# Reading an antibody interface on the ovochymase CUB domain

The antibody Fv in this post covers a varied patch on the CUB domain of ovochymase from Halocynthia roretzi. Strands with aromatic side chains lie beside a serine-rich loop and a loop bearing phenylalanines, with charged groups scattered among them. All structures and binding effects described here are computed rather than measured.

Target sequence: CGGVKFLNGTNGTFQTAGFPLAYEANLDCTWVIEVEDGYKVRLNFQQFSLESSSSCKYDWAMLYNGEFAFEAQRIDTLCGYDVKLEDIFESTSNVMRIDFHSDFSFNKQGFLAMYTAV

Starting Fv: VH: QVQLVESGGGVVRPGRSLRLSCAASGFTFSSYDMNWVRQAPGKGLEWVAYIFKNGVIKYYRDSVKGRFTISRDDSKNTLYLQMNSLRTEDTAVYYCARFVNTYDEETGQISGDDVWGLGTTVTVSS VL: DIVMTQSPLSLSVTPGEPASISCRSSQSLLSDNGINMLDWYLQKPGHSPQLLIYLASNRFSGVPDRFSGSGSGTEYTLKISRVEAEDVGVYYCMQVLEWPDTFGQGTKLEIK

HC and LC mark the binder's heavy and light chains, and residues without either label belong to the target. Numbering runs sequentially along each chain, not by an antibody scheme. Each variant is built on the best design so far, the current lead, and compared with it.

## CDR-H2 and the strands

HC Phe52 rests against the target's Trp60 and His101, and HC p.Phe52Tyr adds a hydroxyl to its ring. Predicted binding is about the same, so the lead stays. Tyrosine keeps the packing and forms hydrogen bonds with Asp28 and His101, but the light chain loses a salt bridge to Lys108 and a hydrogen bond to Ser55, which may offset the gain.

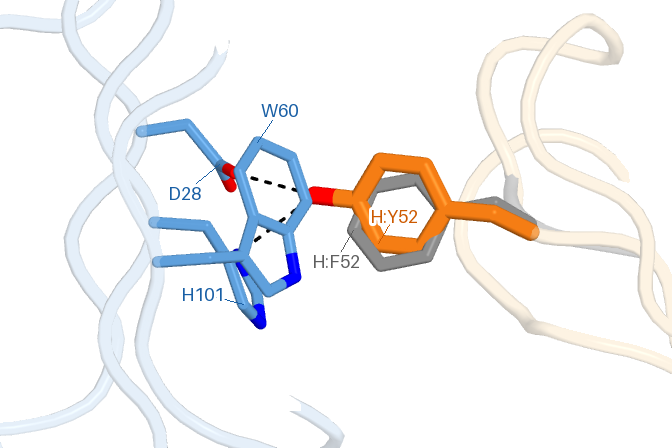
HC p.Phe52Tyr beside Asp28, Trp60 and His101, with the old side chain in gray, the new one in orange and target residues in blue. Dashes in these pictures mark polar contacts in a single prediction; the discussion ignores those that don't recur across predictions.

HC p.Phe52Gln replaces the same ring, next to Trp60 and His101, with a flexible amide. This variant also draws level in the prediction, and phenylalanine remains. Glutamine only grazes those residues, suggesting that the ring's packing contributes little overall.

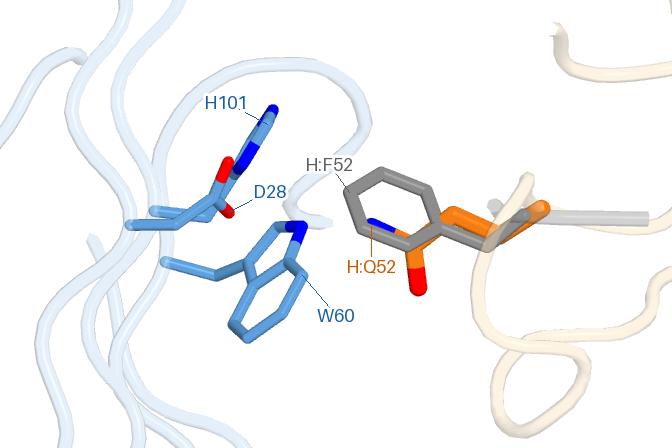
HC p.Phe52Gln with the target's Asp28, Trp60 and His101.

HC p.Ile57Val trims a carbon from a side chain lying against Trp60 and Met62. The substitution is predicted to improve binding and joins the current lead. Valine keeps the same partners, while elsewhere LC Asn33 meets Phe106 and HC Tyr103 leaves Ala25. The smaller residue may fit more comfortably, though the contacts offer no clear explanation.

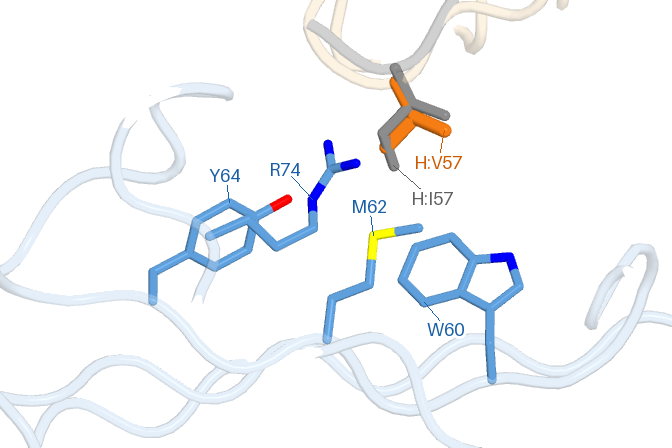
HC p.Ile57Val among the target's Trp60, Met62, Tyr64 and Arg74.

## CDR-L1 and its neighbours

One variant pairs LC p.Ile35Val with LC p.Leu97Ile. LC Ile35 sits against Phe104 and Phe106, whereas LC Leu97 merely brushes Lys57 and Tyr58. The modelled interface deteriorates sharply, and both are dropped. LC Val35 has no lasting contact with the target, and LC Ile97 remains marginal. Lost packing against the phenylalanines is a plausible cause, but neither substitution is tested alone.

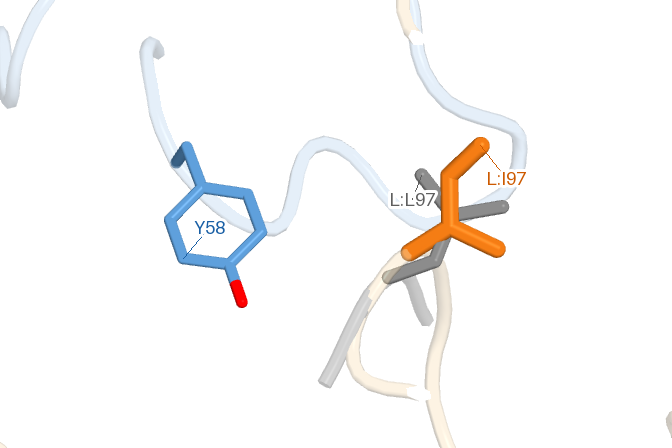
LC p.Leu97Ile near the target's Tyr58.

LC p.Asp32Asn removes the charge from a residue that nestles against Ser52 and Tyr81, hydrogen bonding to the former's backbone and to the latter. It comes out far behind in the prediction, so aspartate stays. The asparagine cannot be placed reliably. Since the two are so similar in shape, charge or the ability to accept hydrogen bonds probably matters here.

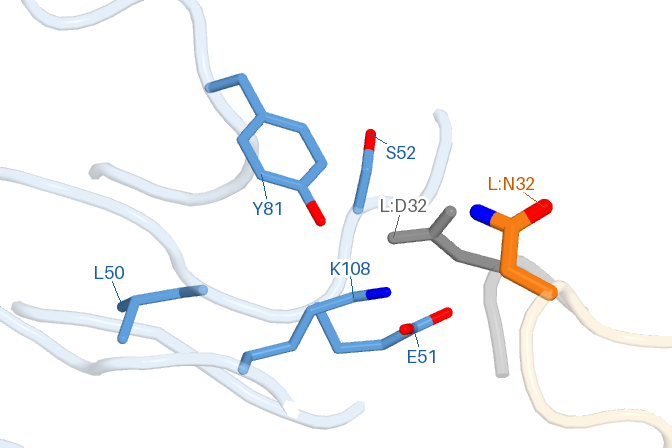
LC p.Asp32Asn with the target's Leu50, Glu51, Ser52, Tyr81 and Lys108.

HC p.Val56Thr and LC p.Val96Thr, made together, each swap a methyl for a hydroxyl. HC Val56 touches Ala69, and LC Val96 uses its backbone to hydrogen bond with Lys57 and Tyr58. Predicted binding hardly moves, and the valines are retained. HC Thr56 only skims Ala69 and Arg74, and LC Asn33 loses its bond to Lys108. LC Thr96 preserves the backbone bonds, which may explain why it is tolerated.

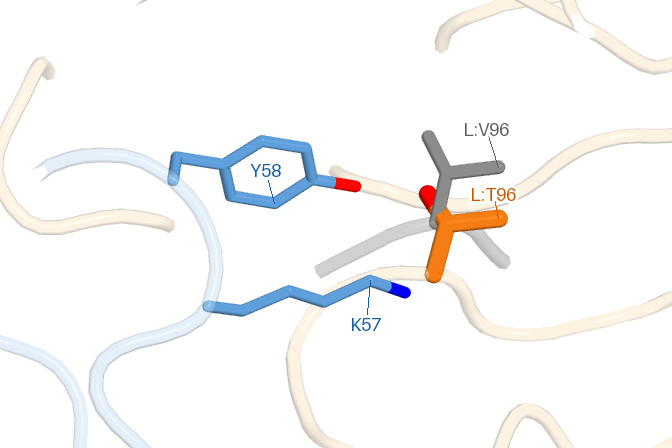
LC p.Val96Thr beside the target's Lys57 and Tyr58.

LC p.Met37Arg introduces a positive charge where methionine leans on Tyr58 and Phe104. The modelled interface improves, making this the current lead. Arginine still reaches Tyr58 and adds a salt bridge to Asp103. Around it, HC Tyr103 gains contact with Phe104, while HC Asn101 loses its packing against Asp103 and LC Asn33 its bond to Lys108. Arginine likely suits this spot because its long stem can lie along a ring while its tip pairs with an acid.

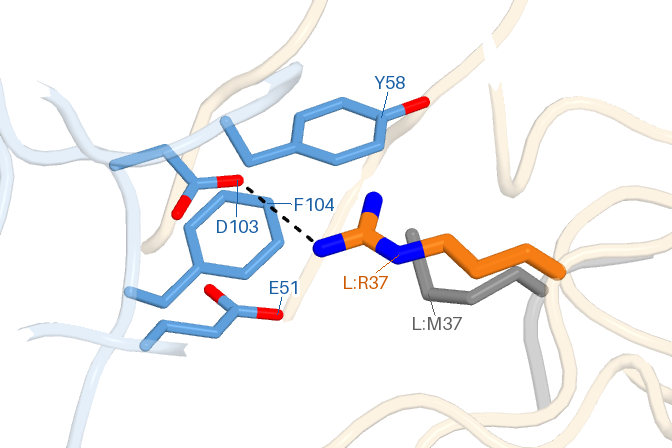
LC p.Met37Arg with the target's Glu51, Tyr58, Asp103 and Phe104.

## CDR-L3 and the serine-rich loop

LC p.Leu30Val comes together with LC p.Val96Ser. LC Leu30 has no consistent partner on the target, while LC Val96 makes its backbone bonds to Lys57 and Tyr58. The pair is predicted to impair binding and is set aside. Serine keeps those bonds and adds another to Tyr58, which HC Phe99 and HC Asn101 now touch. However, LC Glu98 loses some of its hold on Ser53 through Ser55. This variant alone cannot apportion the blame.

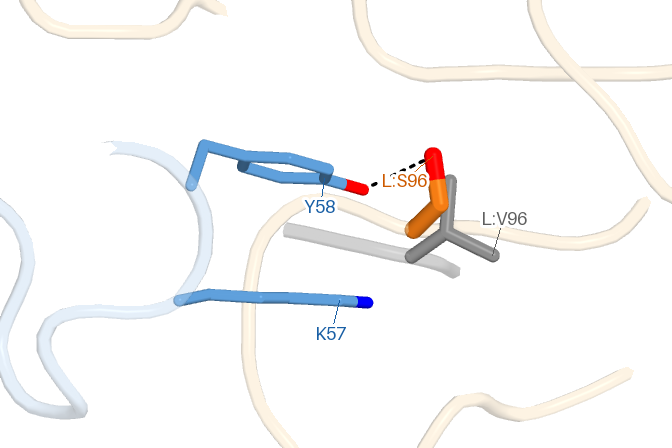
LC p.Val96Ser, from the paired variant, with the target's Lys57 and Tyr58.

LC p.Val96Ser on its own changes only the valine facing Lys57 and Tyr58. It too comes out behind in the prediction, leaving the lead unchanged. The added bond to Tyr58 reappears and LC Glu98 keeps its contacts, so lost contacts do not explain the result. Given that threonine is tolerated, a side chain branched at the beta carbon may help hold this loop in shape.

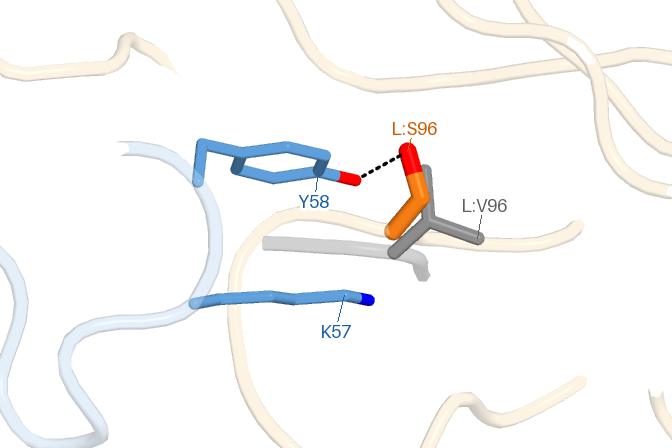
LC p.Val96Ser alone, with the target's Lys57 and Tyr58.

LC p.Trp99Tyr shrinks an aromatic residue that covers Ser55 and Lys57 and makes a backbone hydrogen bond to Ser55. The change is predicted to impair binding severely and is discarded. Tyrosine retains only the Lys57 contact, and neighbouring LC Glu98 loses contacts with Ser53 and Ser54. The broad indole probably helps seat this whole stretch against the target loop.

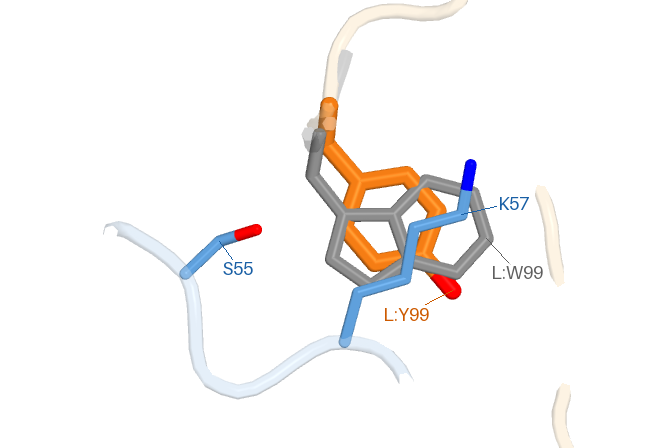
LC p.Trp99Tyr next to the target's Ser55 and Lys57.

## The Trp60 and Met62 patch

HC p.Val57Ile restores the starting residue where valine contacts Trp60 and Met62. The modelled interface deteriorates, so valine stays. Isoleucine touches the same residues, which leaves a subtle difference in fit as the likely reason. The preference for valine thus holds in both directions.

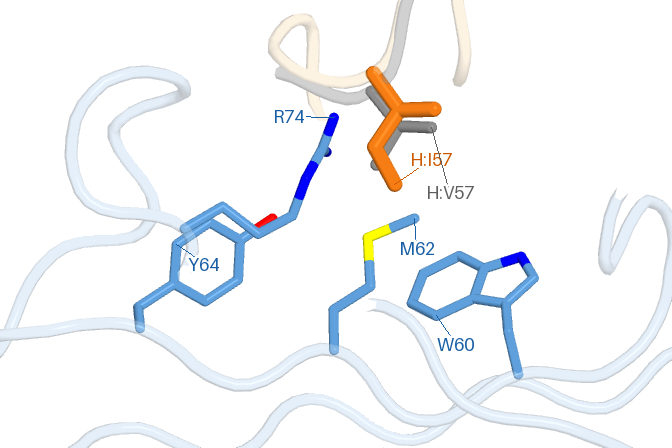
HC p.Val57Ile among the target's Trp60, Met62, Tyr64 and Arg74.

## The loops around Phe104 and Ser52

HC p.Asn101Tyr is combined with LC p.Asn33Ser. In the current lead, HC Asn101 hydrogen bonds to Asp103 and touches Phe104, while LC Asn33 bonds to the Phe104 backbone. The variant comes out ahead in the prediction, and both substitutions are carried forward.

HC Tyr101 lies against Phe104 without the Asp103 bond. LC Ser33 tucks against Ser105 and Phe106, hydrogen bonding to Glu51 and the Phe106 backbone. HC Ile110 replaces HC Gln109 at Phe104, and HC Glu105 approaches the like-charged Glu24. A closer fit around the phenylalanine loop may be responsible, but neither substitution can be credited separately.

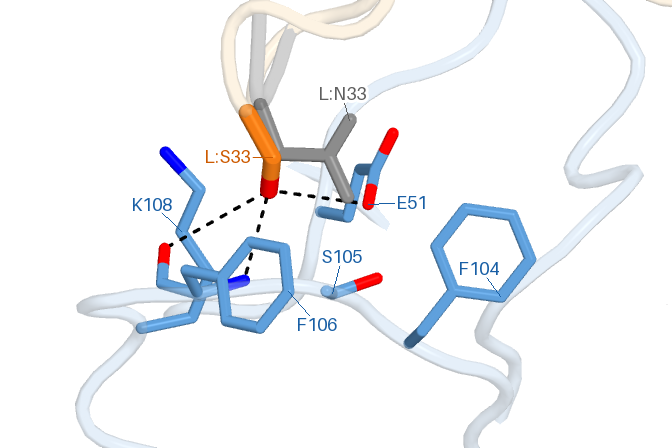
LC p.Asn33Ser with the target's Glu51, Phe104, Ser105, Phe106 and Lys108.

LC p.Asp32Lys reverses a charge, and the accompanying LC p.Trp99Gln removes the indole from Ser55 and Lys57. LC Asp32 at this point engages Glu51, Ser52 and Tyr81 and forms a salt bridge with Lys108. The variant falls far behind in the prediction and is not kept. Neither new residue has a dependable modelled position. Repulsion from Lys108 and lost aromatic packing could both contribute.

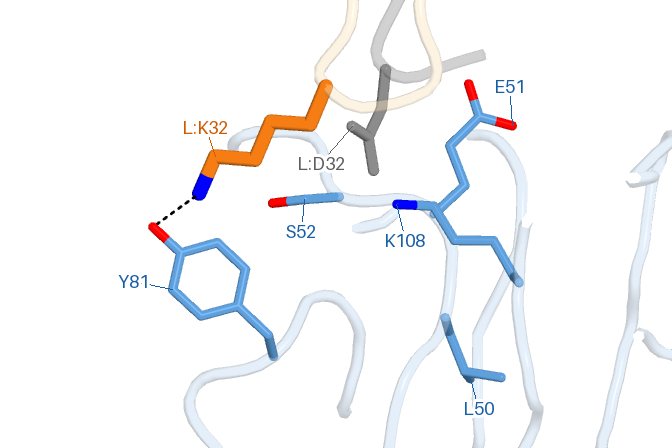
LC p.Asp32Lys with the target's Leu50, Glu51, Ser52, Tyr81 and Lys108.

LC p.Glu98Tyr and LC p.Trp99Tyr place tyrosines side by side. The glutamate hydrogen bonds with Ser53, Ser54 and Ser55, and the tryptophan spans Ser55 and Lys57. The modelled interface deteriorates greatly, and the lead stands. LC Tyr98 simply rests on Ser54 and LC Tyr99 on Lys57, without the former hydrogen bonds. Because LC p.Trp99Tyr is already very costly alone, the effect of losing the glutamate is uncertain.

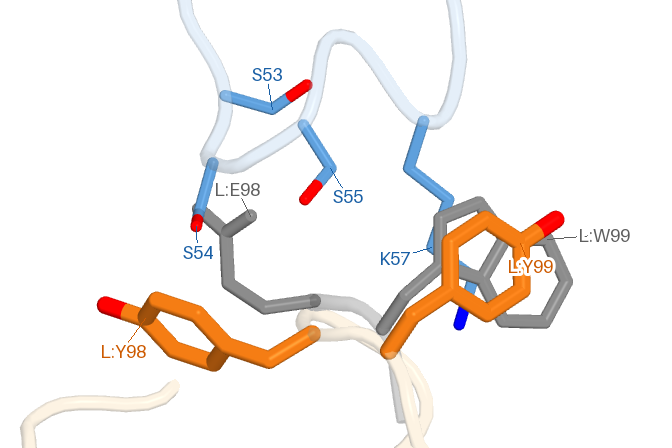
LC p.Glu98Tyr and LC p.Trp99Tyr along the target's Ser53, Ser54, Ser55 and Lys57.

## The whole interface

The best design carries HC p.Ile57Val, HC p.Asn101Tyr, LC p.Asn33Ser and LC p.Met37Arg. It comes out far ahead of the start in the prediction, with a confidently modelled interface.

Final Fv: VH: QVQLVESGGGVVRPGRSLRLSCAASGFTFSSYDMNWVRQAPGKGLEWVAYIFKNGVVKYYRDSVKGRFTISRDDSKNTLYLQMNSLRTEDTAVYYCARFVYTYDEETGQISGDDVWGLGTTVTVSS VL: DIVMTQSPLSLSVTPGEPASISCRSSQSLLSDSGINRLDWYLQKPGHSPQLLIYLASNRFSGVPDRFSGSGSGTEYTLKISRVEAEDVGVYYCMQVLEWPDTFGQGTKLEIK

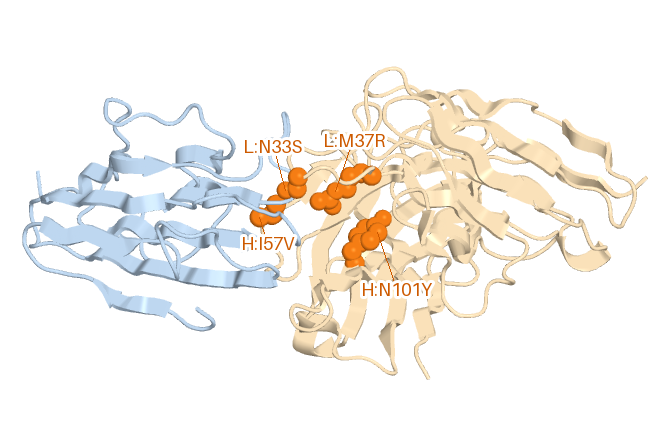
The final complex, with the target in pale blue, the binder in pale orange and side chains that differ from the start as orange spheres.

The predictions favor a binder anchored through its light chain. That means aspartate at LC 32 facing Ser52, Tyr81 and Lys108, tryptophan at LC 99 over Ser55 and Lys57, and arginine at LC 37 paired with Asp103. Around Phe104 and Phe106, serine at LC 33 and tyrosine at HC 101 are favored as a pair. LC Ile35, LC Leu97 and LC Glu98 are worth keeping, though that evidence comes only from paired substitutions.

Compact, branched valine suits both HC 57 and LC 96, while HC 52 accepts phenylalanine, tyrosine or glutamine. The predictions argue against neutralizing or reversing the charge at LC 32, shrinking the ring at LC 99, using isoleucine at HC 57, or placing serine at LC 96, even though it adds a hydrogen bond.